Researcher: The target is a phage ABA sandwich domain-containing protein, or possibly one domain of it: MTDRELLELAAKAAGIEVWPGIGVQSHMLFTRSAKSGYDGRVTGVEWNPLTDDGDALRLAVALRMEIDHNHPSDETPWVSVRAHPMRMCAVEDFEDECQRTAATRHAIVRTAAAIGETMQ

The starting design is a 67-residue minibinder: MAKEIIDLAVRLVKEGKKEEATEILRAAVEAGIINSPEHFGEIEDSSILHFLLKVYEDTKKEIKEAQ

Here is the predicted structure of the unmutated complex.
Amino acid sequence: MTDRELLELAAKAAGIEVWPGIGVQSHMLFTRSAKSGYDGRVTGVEWNPLTDDGDALRLAVALRMEIDHNHPSDETPWVSVRAHPMRMCAVEDFEDECQRTAATRHAIVRTAAAIGETMQ
Amino acid sequence: MAKEIIDLAVRLVKEGKKEEATEILRAAVEAGIINSPEHFGEIEDSSILHFLLKVYEDTKKEIKEAQ
């Protein structure tokens, strides 16, 4: 599954309206800016919880995700995410602690995308 | 049936029988009895959740690669 497909499914799960960019930004997803103008124009801001901590946190909050981490004594580092009440979950293994933040964003998005896949 | 299999796998991990838990879970995934991550969402112990969900994901990947 591509990152674009994951992101579209994750947005669907959270009820977040997204649309593709135009031209050179056609590979990006945008969402309604909190500063959208009253003049009837829709202004967008990029939405990407795989790369943006704020987008990932808001996604996790929207879906009431529980985030758990391995104990420091475990042989391999990992992170797990589960969404309530849907019970959907995902885990990510990684090699280096510098990867933990990105792995957490990825587990959040994968959990949300799995929920989105169940929605018709 | 999926819940009973998950409960058994959890007990086996708690007893230190990870190989037996792996065998039972892989068979259930291959048979299509366990086909979604949500079967694991009620496992309270995150370390057990991590272990069993990795078995599930590895088995799903192997099935996909064999196609």
């Amino acid at each position: 599954m591509t990152d674009r497909e994951l992101l579209e499914l994750a947005a669907k799960a959270a009820g977040i309206e997204v649309w593709p960019g135009i031209g050179v930004q056609s590979h990006m997803l945008f969402t309604r800016s909190a500063k959208s103008g009253y003049d009837g124009r829709v202004t967008g801001v990029e939405w990407n919880p795989l790369t943006d901590d704020g987008d990932a946190l808001r996604l996790a909050v929207a879906l009431r995700m529980e985030i758990d981490h391995n104990h420091p004594s475990d042989e391999t580092p990992w992170v797990s995410v589960r969404a309530h009440p849907m019970r959907m979950c995902a885990v990510e293994d990684f090699e280096d602690e510098c990867q933990r933040t990105a792995a957490t964003r990825h587990a959040i998005v994968r959990t949300a995308a799995a929920i989105g896949e169940t929605m018709q | 049936m999926a819940k009973e299999i998950i409960d058994l796998a959890v007990r086996l991990v708690k007893e230190g029988k990870k190989e037996e838990a792996t065998e039972i879970l892989r068979a259930a995934v291959e048979a299509g009895i366990i086909n979604s991550p949500e079967h694991f969402g009620e496992i309270e112990d995150s370390s057990i959740l991590h272990f069993l969900l990795k078995v599930y994901e590895d088995t799903k990947k192997e099935i996909k690669e064999a196609q």

How does it sit?

Modeller: Every structure and binding outcome here is computed, not measured. The binder's fourth helix lies across the target's strands: S46 meets D68 and W78, H50 meets W78, V91 and D93, and L53 covers C89, A90 and V91. Binder K54 and E57 form salt bridges with target D93 and R110. The binder's third helix and following loop engage target R82, R87, M88 and C89.

Researcher: Evaluate P37K+L53F+K54Y: better, worse or equivalent? Binder P37 rests on target M88 and C89, L53 covers C89 to V91, and K54 pairs with D93.

Modeller: A far worse predicted binder, with no reliable pose. Tyrosine cannot keep the salt bridge, and phenylalanine may crowd the strand, but the substitutions aren't tested separately.

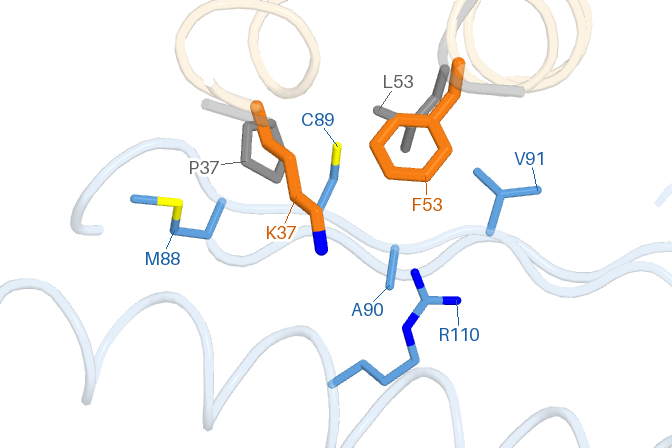
L53F and P37K near target M88 to V91, with old side chains gray, new ones orange and target residues blue. Only one of the repeated predictions is pictured each time, with dashes for its possible hydrogen bonds; the description keeps to bonds found in a majority of the models.

Researcher: Any binding penalty from G41I+I43D+H50W? The G41 and I43 backbones hydrogen-bond to target R82, while H50 touches W78 and V91 and bonds to D93.

Modeller: Yes, a large predicted penalty, and the placement is uncertain. Tryptophan may be too big for histidine's site, or replacing glycine may strain the backbone.

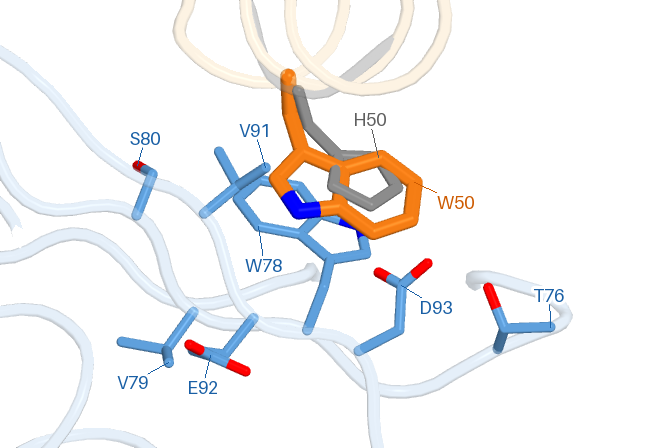
H50W laid onto the earlier pose, near target W78, V91 and D93.

Researcher: How does E38L+S46A+E57L change affinity? E38 lies against target M88, S46 bonds to D68 beside W78, and E57 pairs with R110.

Modeller: It lowers predicted affinity, and no dependable pose emerges. Leucine cannot pair with R110, nor alanine bond to D68, and either loss could matter.

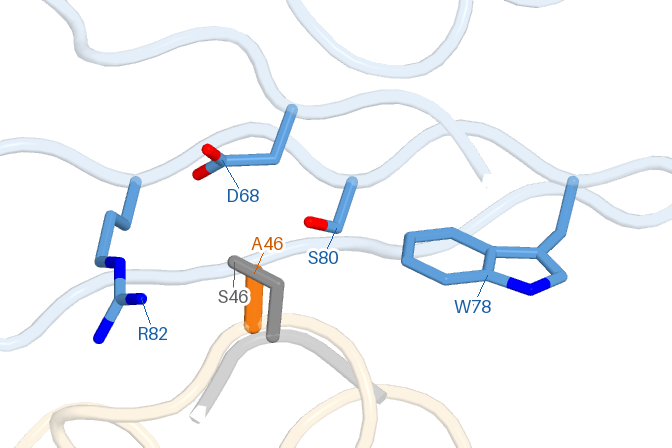
S46A beside target D68 and W78.

Researcher: Tell me whether A9V+E38R affects binding. A9, in the first helix, has no consistent target contact, and E38 touches M88.

Modeller: It seems to: predicted binding improves, making this mutant the incumbent. R38 reaches target M86 as well as M88, while V9 stays off the interface. Target R82 gains a contact with L49 and swaps its backbone bond from G41 to E44. The wider contact may help, though V9 could contribute indirectly.

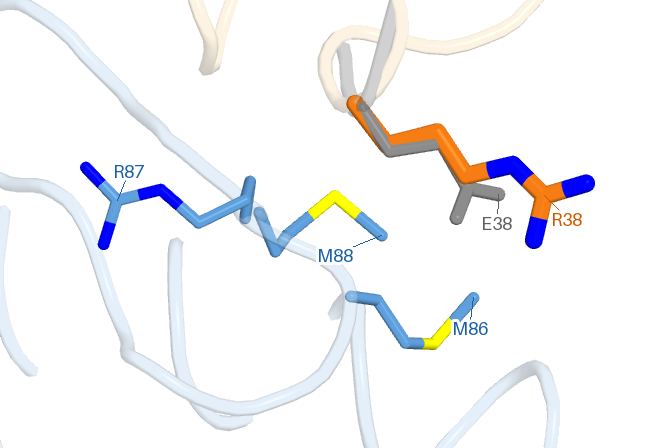
E38R beside target M86, R87 and M88.

Researcher: Is P37Y+F40Y better, worse or equivalent? P37 sits on target M88 and C89, and F40 only grazes C89.

Modeller: Far worse in the prediction, with no trustworthy pose. Tyrosine may not fit where compact proline does, and the hydroxyl at 40 could disturb the binder's own packing.

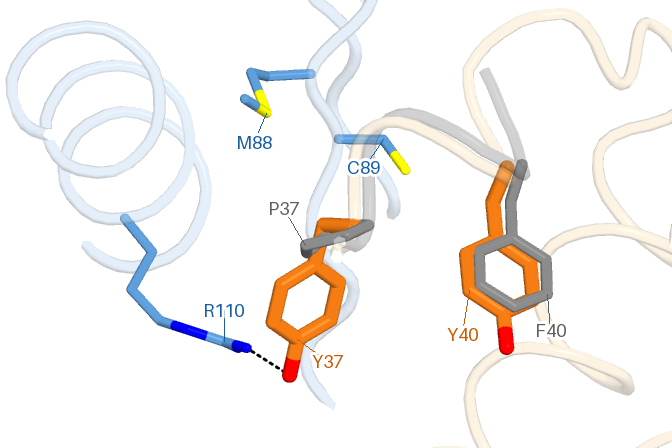
P37Y and F40Y near target M88 and C89.

Researcher: Does G41A+E42S+E44M carry a penalty? G41's backbone now bonds to target R87, E42 forms a salt bridge with R87, and E44's backbone bonds to R82.

Modeller: Yes, a heavy one is predicted. A41 meets M88 and C89, but S42 lets go of the target and M44 just brushes R82. P37, R38 and L49 also lose contacts. The new methyl probably cannot repay the lost polar bonds.

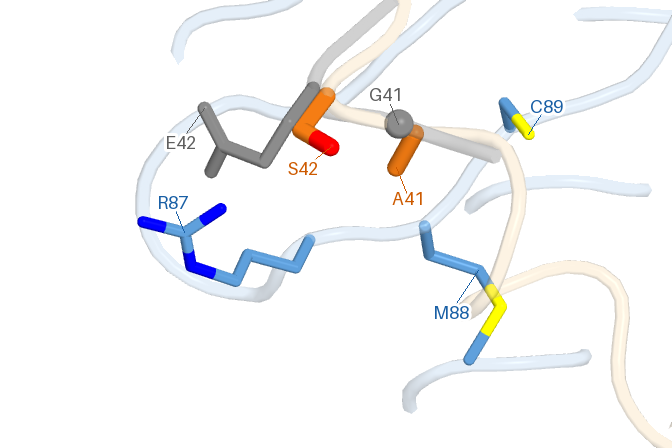
G41A and E42S near target R87, M88 and C89.

Researcher: What does E44K+S46D+L53F do to affinity? E44's backbone and S46 bond to target R82, S46 also meets D68 and W78, and L53 covers C89 to V91.

Modeller: Predicted affinity drops sharply, and the pose is unresolved. Aspartate near target D68 and lysine near R82 could both bring like charges together.

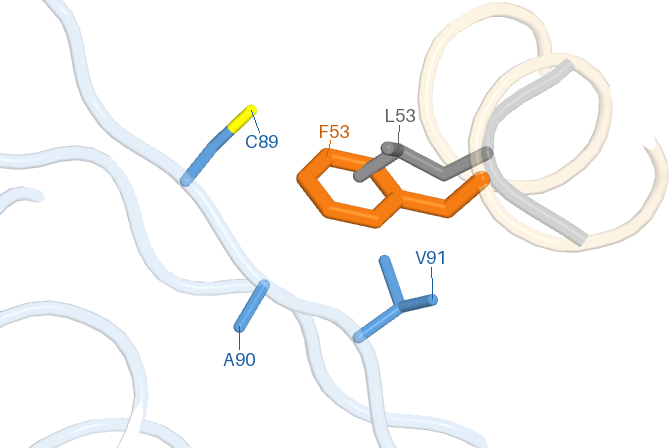
L53F laid onto the earlier pose, against target C89, A90 and V91.

Researcher: Does I43D+H50I+L53Y affect binding? I43's backbone bonds to target R82, H50 meets W78, V91 and D93, and L53 lies on C89 to V91.

Modeller: Modelled binding weakens greatly, with no credible placement. Isoleucine cannot bond to D93. An aromatic at 53 again accompanies a loss, suggesting limited room, though never as the only substitution.

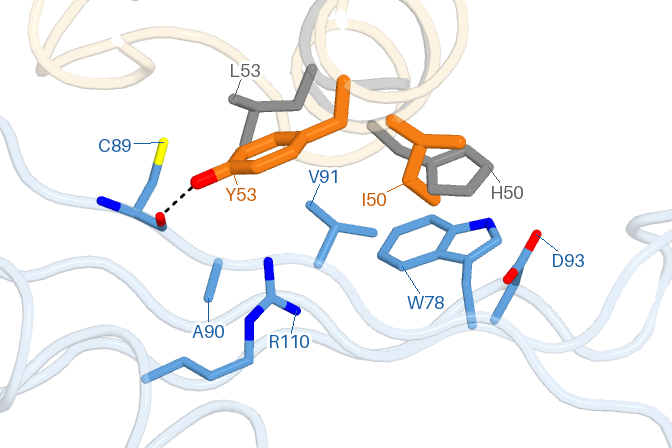
L53Y and H50I near target W78, C89, V91 and D93.

Researcher: Evaluate I43T+L53A, at the same backbone bond to R82 and the same C89 to V91 patch.

Modeller: A far worse predicted binder. T43 keeps the bond, but A53 reaches only V91. F40 gains C89 and G41 gains R82, while E44, S46 and L49 lose their R82 interactions. Alanine probably underfills the patch, although threonine could also unsettle the loop.

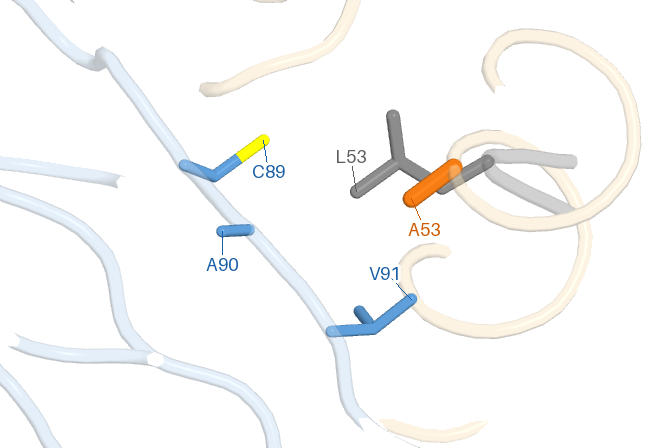
L53A against target C89, A90 and V91.

Researcher: Any penalty from P37I+D45N+S47T? P37 contacts target M88 and C89, while D45 skims R82 and S47 skims W78.

Modeller: Yes, a large one in the model, which finds no convincing pose. The latter two substitutions are mild, so I suspect losing proline, which suits the start of a helix.

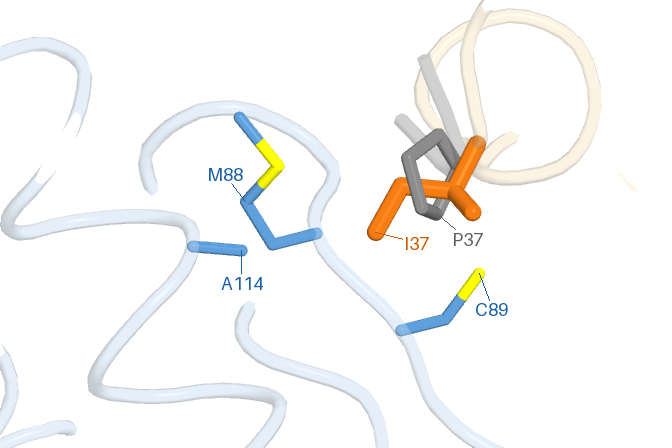
P37I near target M88 and C89.

Researcher: How does R38M+E44L change affinity? R38 lies against target M86 and M88, and E44's backbone bonds to R82.

Modeller: It lowers predicted affinity, and the binder shifts. M38 lands on target E66, R82, A83 and H84, and L44 disengages. Binder N35 and S36 pick up R87, and P37 trades M88 for a backbone bond to R82. These seemingly don't repay the lost bonds from I43 to R82 and S46 to D68.

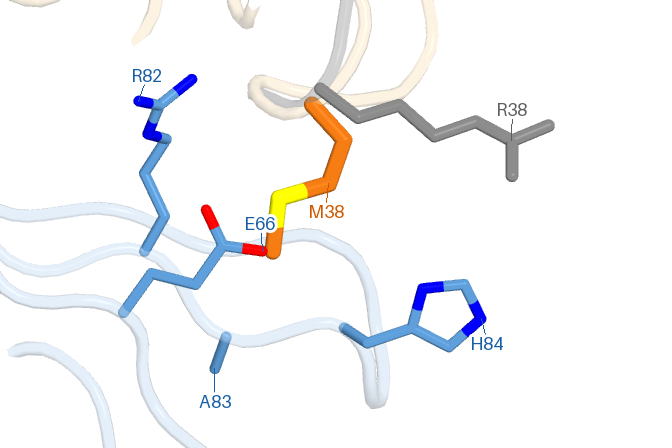
R38M near target E66, R82, A83 and H84, with the two binders superimposed.

Researcher: Tell me whether G41W+S47Y+L49F affects binding. G41's backbone bonds to target R87, S47 grazes W78, and L49 leans on R82.

Modeller: Predicted binding weakens greatly. W41 touches R82, H84 and R87, with a backbone bond to R82; Y47 reaches D74; and F49 meets S80, R82 and C89. However, R38 loses both methionines and E44 its R82 bond, so the added bulk may prise existing contacts apart.

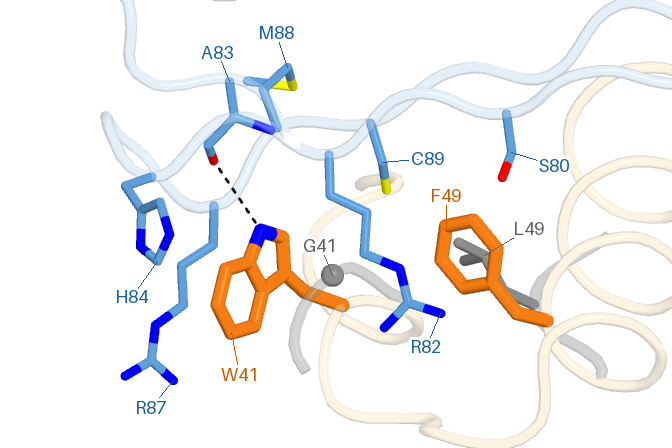
G41W and L49F near target S80, R82, H84, R87 and C89.

Researcher: Is G41Q+S46G better, worse or equivalent? G41 bonds to target R87, while S46 bonds to D68 and R82 and touches W78.

Modeller: Far worse as modelled, with no settled pose. Glycine at 46 offers no side chain and tends to loosen helices, while glutamine may crowd position 41.

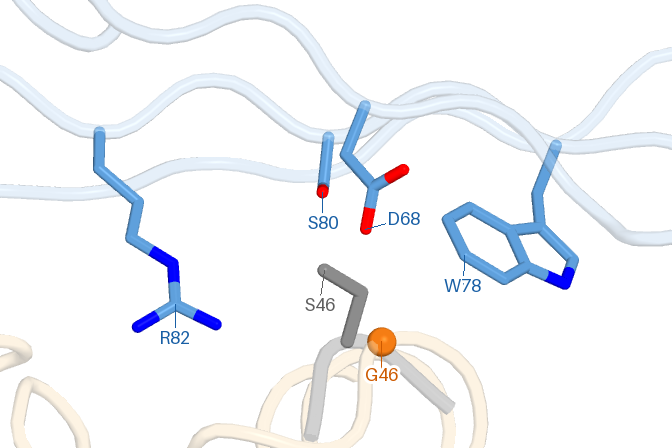
S46G beside target D68, W78 and R82.

Researcher: Any penalty from G41R+S46L+L49F? That covers the same two sites, plus L49 against target R82.

Modeller: Yes, a severe predicted penalty, and the placement is unreliable. Arginine at 41 would face the target's arginines, and the other two substitutions may overfill the space around R82.

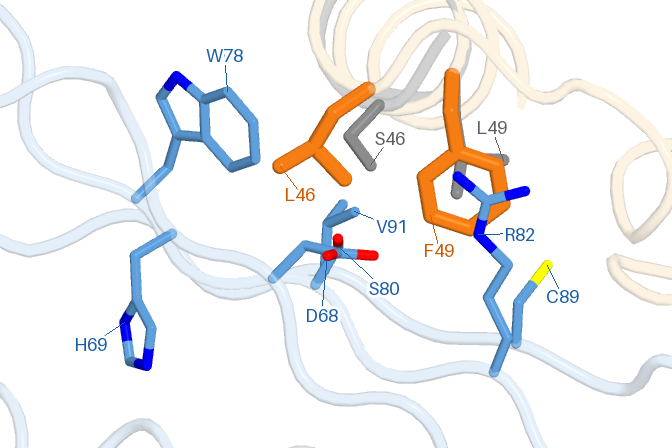
S46L and L49F laid onto the earlier pose, near target D68, W78 and R82.

Researcher: How does R38A+S46V change affinity? R38 touches target M86 and M88, and S46 bonds to D68 and R82 beside W78.

Modeller: It raises predicted affinity, so this mutant becomes the incumbent. A38 still touches both methionines, so a long side chain seems unnecessary. V46 sits against D68 and W78 without serine's hydrogen bonds, and the R82 backbone bond returns from E44 to G41. Valine may fill this spot snugly, but the credit cannot be split.

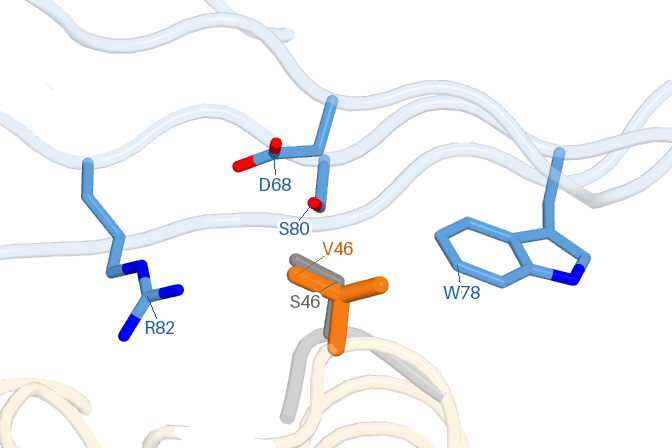
S46V beside target D68 and W78.

Researcher: Does E42D+E44A+T59E affect binding? E42 lies against target R87 and pairs with its charge, E44 now only brushes R82, and T59 makes no lasting contact.

Modeller: It seems to: predicted binding improves, and this is the new incumbent. D42 keeps the salt bridge, A44 still brushes R82, E59 stays clear, and A38 loses M86. The contacts don't explain the gain.

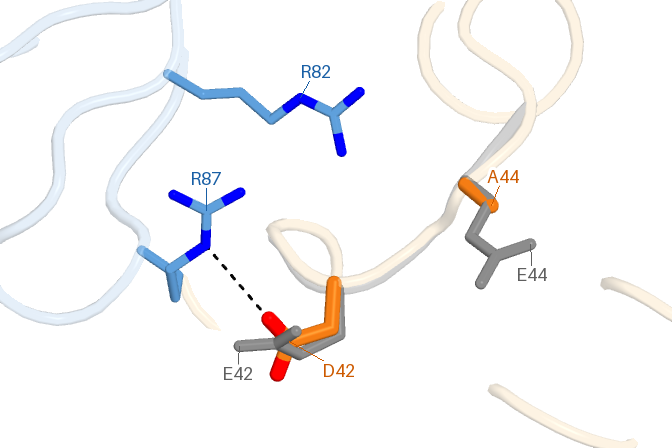
E42D and E44A near target R82 and R87.

Researcher: Evaluate I6Y+A38E+V46S. I6 is off the interface, A38 touches target M88, and V46 touches D68 and W78.

Modeller: A far worse predicted binder, without a reliable pose. Positions 38 and 46 revert to their starting residues, which fits alanine and valine being useful, but tyrosine might instead disrupt the binder's fold.

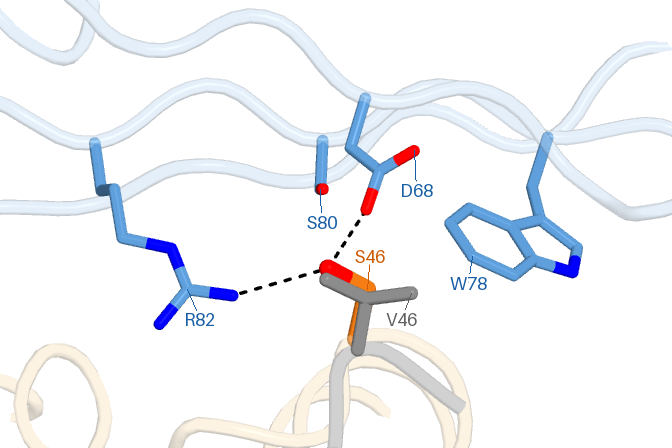
V46S beside target D68 and W78.

Researcher: Any penalty from F40L+L49V? F40 grazes target C89, and L49 leans on R82.

Modeller: Yes, a penalty is predicted. L40 still grazes C89, V49 only skims S80 and R82, and K54 loses a contact with V91. Valine is probably too short to support R82.

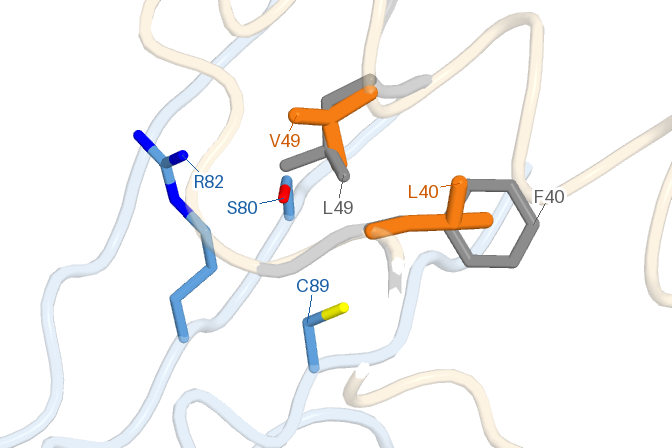
L49V and F40L near target S80, R82 and C89.

Researcher: How does P37A+K54R change affinity? P37 rests on target M88 and C89, while K54 touches V91 and D93 and forms a salt bridge with D93.

Modeller: It lowers predicted affinity. A37 keeps only C89, and R54 keeps the salt bridge but loses the close packing. Charge alone apparently doesn't make up for lost fit.

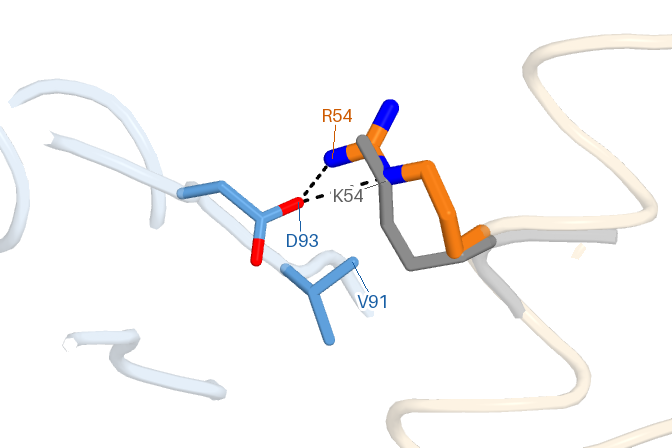
K54R beside target V91 and D93.

Researcher: Which design is best overall?

Modeller: The incumbent, carrying A9V+E38A+E42D+E44A+S46V+T59E relative to the start. Its predicted binding is far better, and its interface is modelled with confidence: MAKEIIDLVVRLVKEGKKEEATEILRAAVEAGIINSPAHFGDIADVSILHFLLKVYEDEKKEIKEAQ

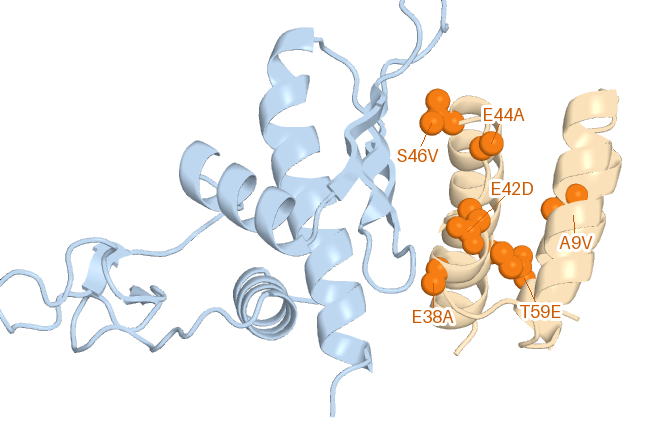
The final complex, with the target pale blue, the binder pale orange and side chains that differ from the start as orange spheres.

Researcher: What does this target want from a binder?

Modeller: The predictions favor a closely fitted helix across its strands. That means valine at binder 46 against target D68 and W78, leucine at 49 against R82, histidine at 50 for W78, V91 and D93, and leucine at 53 over C89 to V91. Lysine at 54 and glutamate at 57 complement D93 and R110.

Nearer the target's loop, they favor proline at 37 and alanine at 38 against M88, glycine at 41, and an acid at 42 for R87. The backbone at 41 and 43 should stay placed to bond with R82.

They disfavor replacing P37 or G41, making 49 or 53 bulkier or smaller, and giving up the salt bridges. Since every mutant combines substitutions, each preference for a single position remains an inference.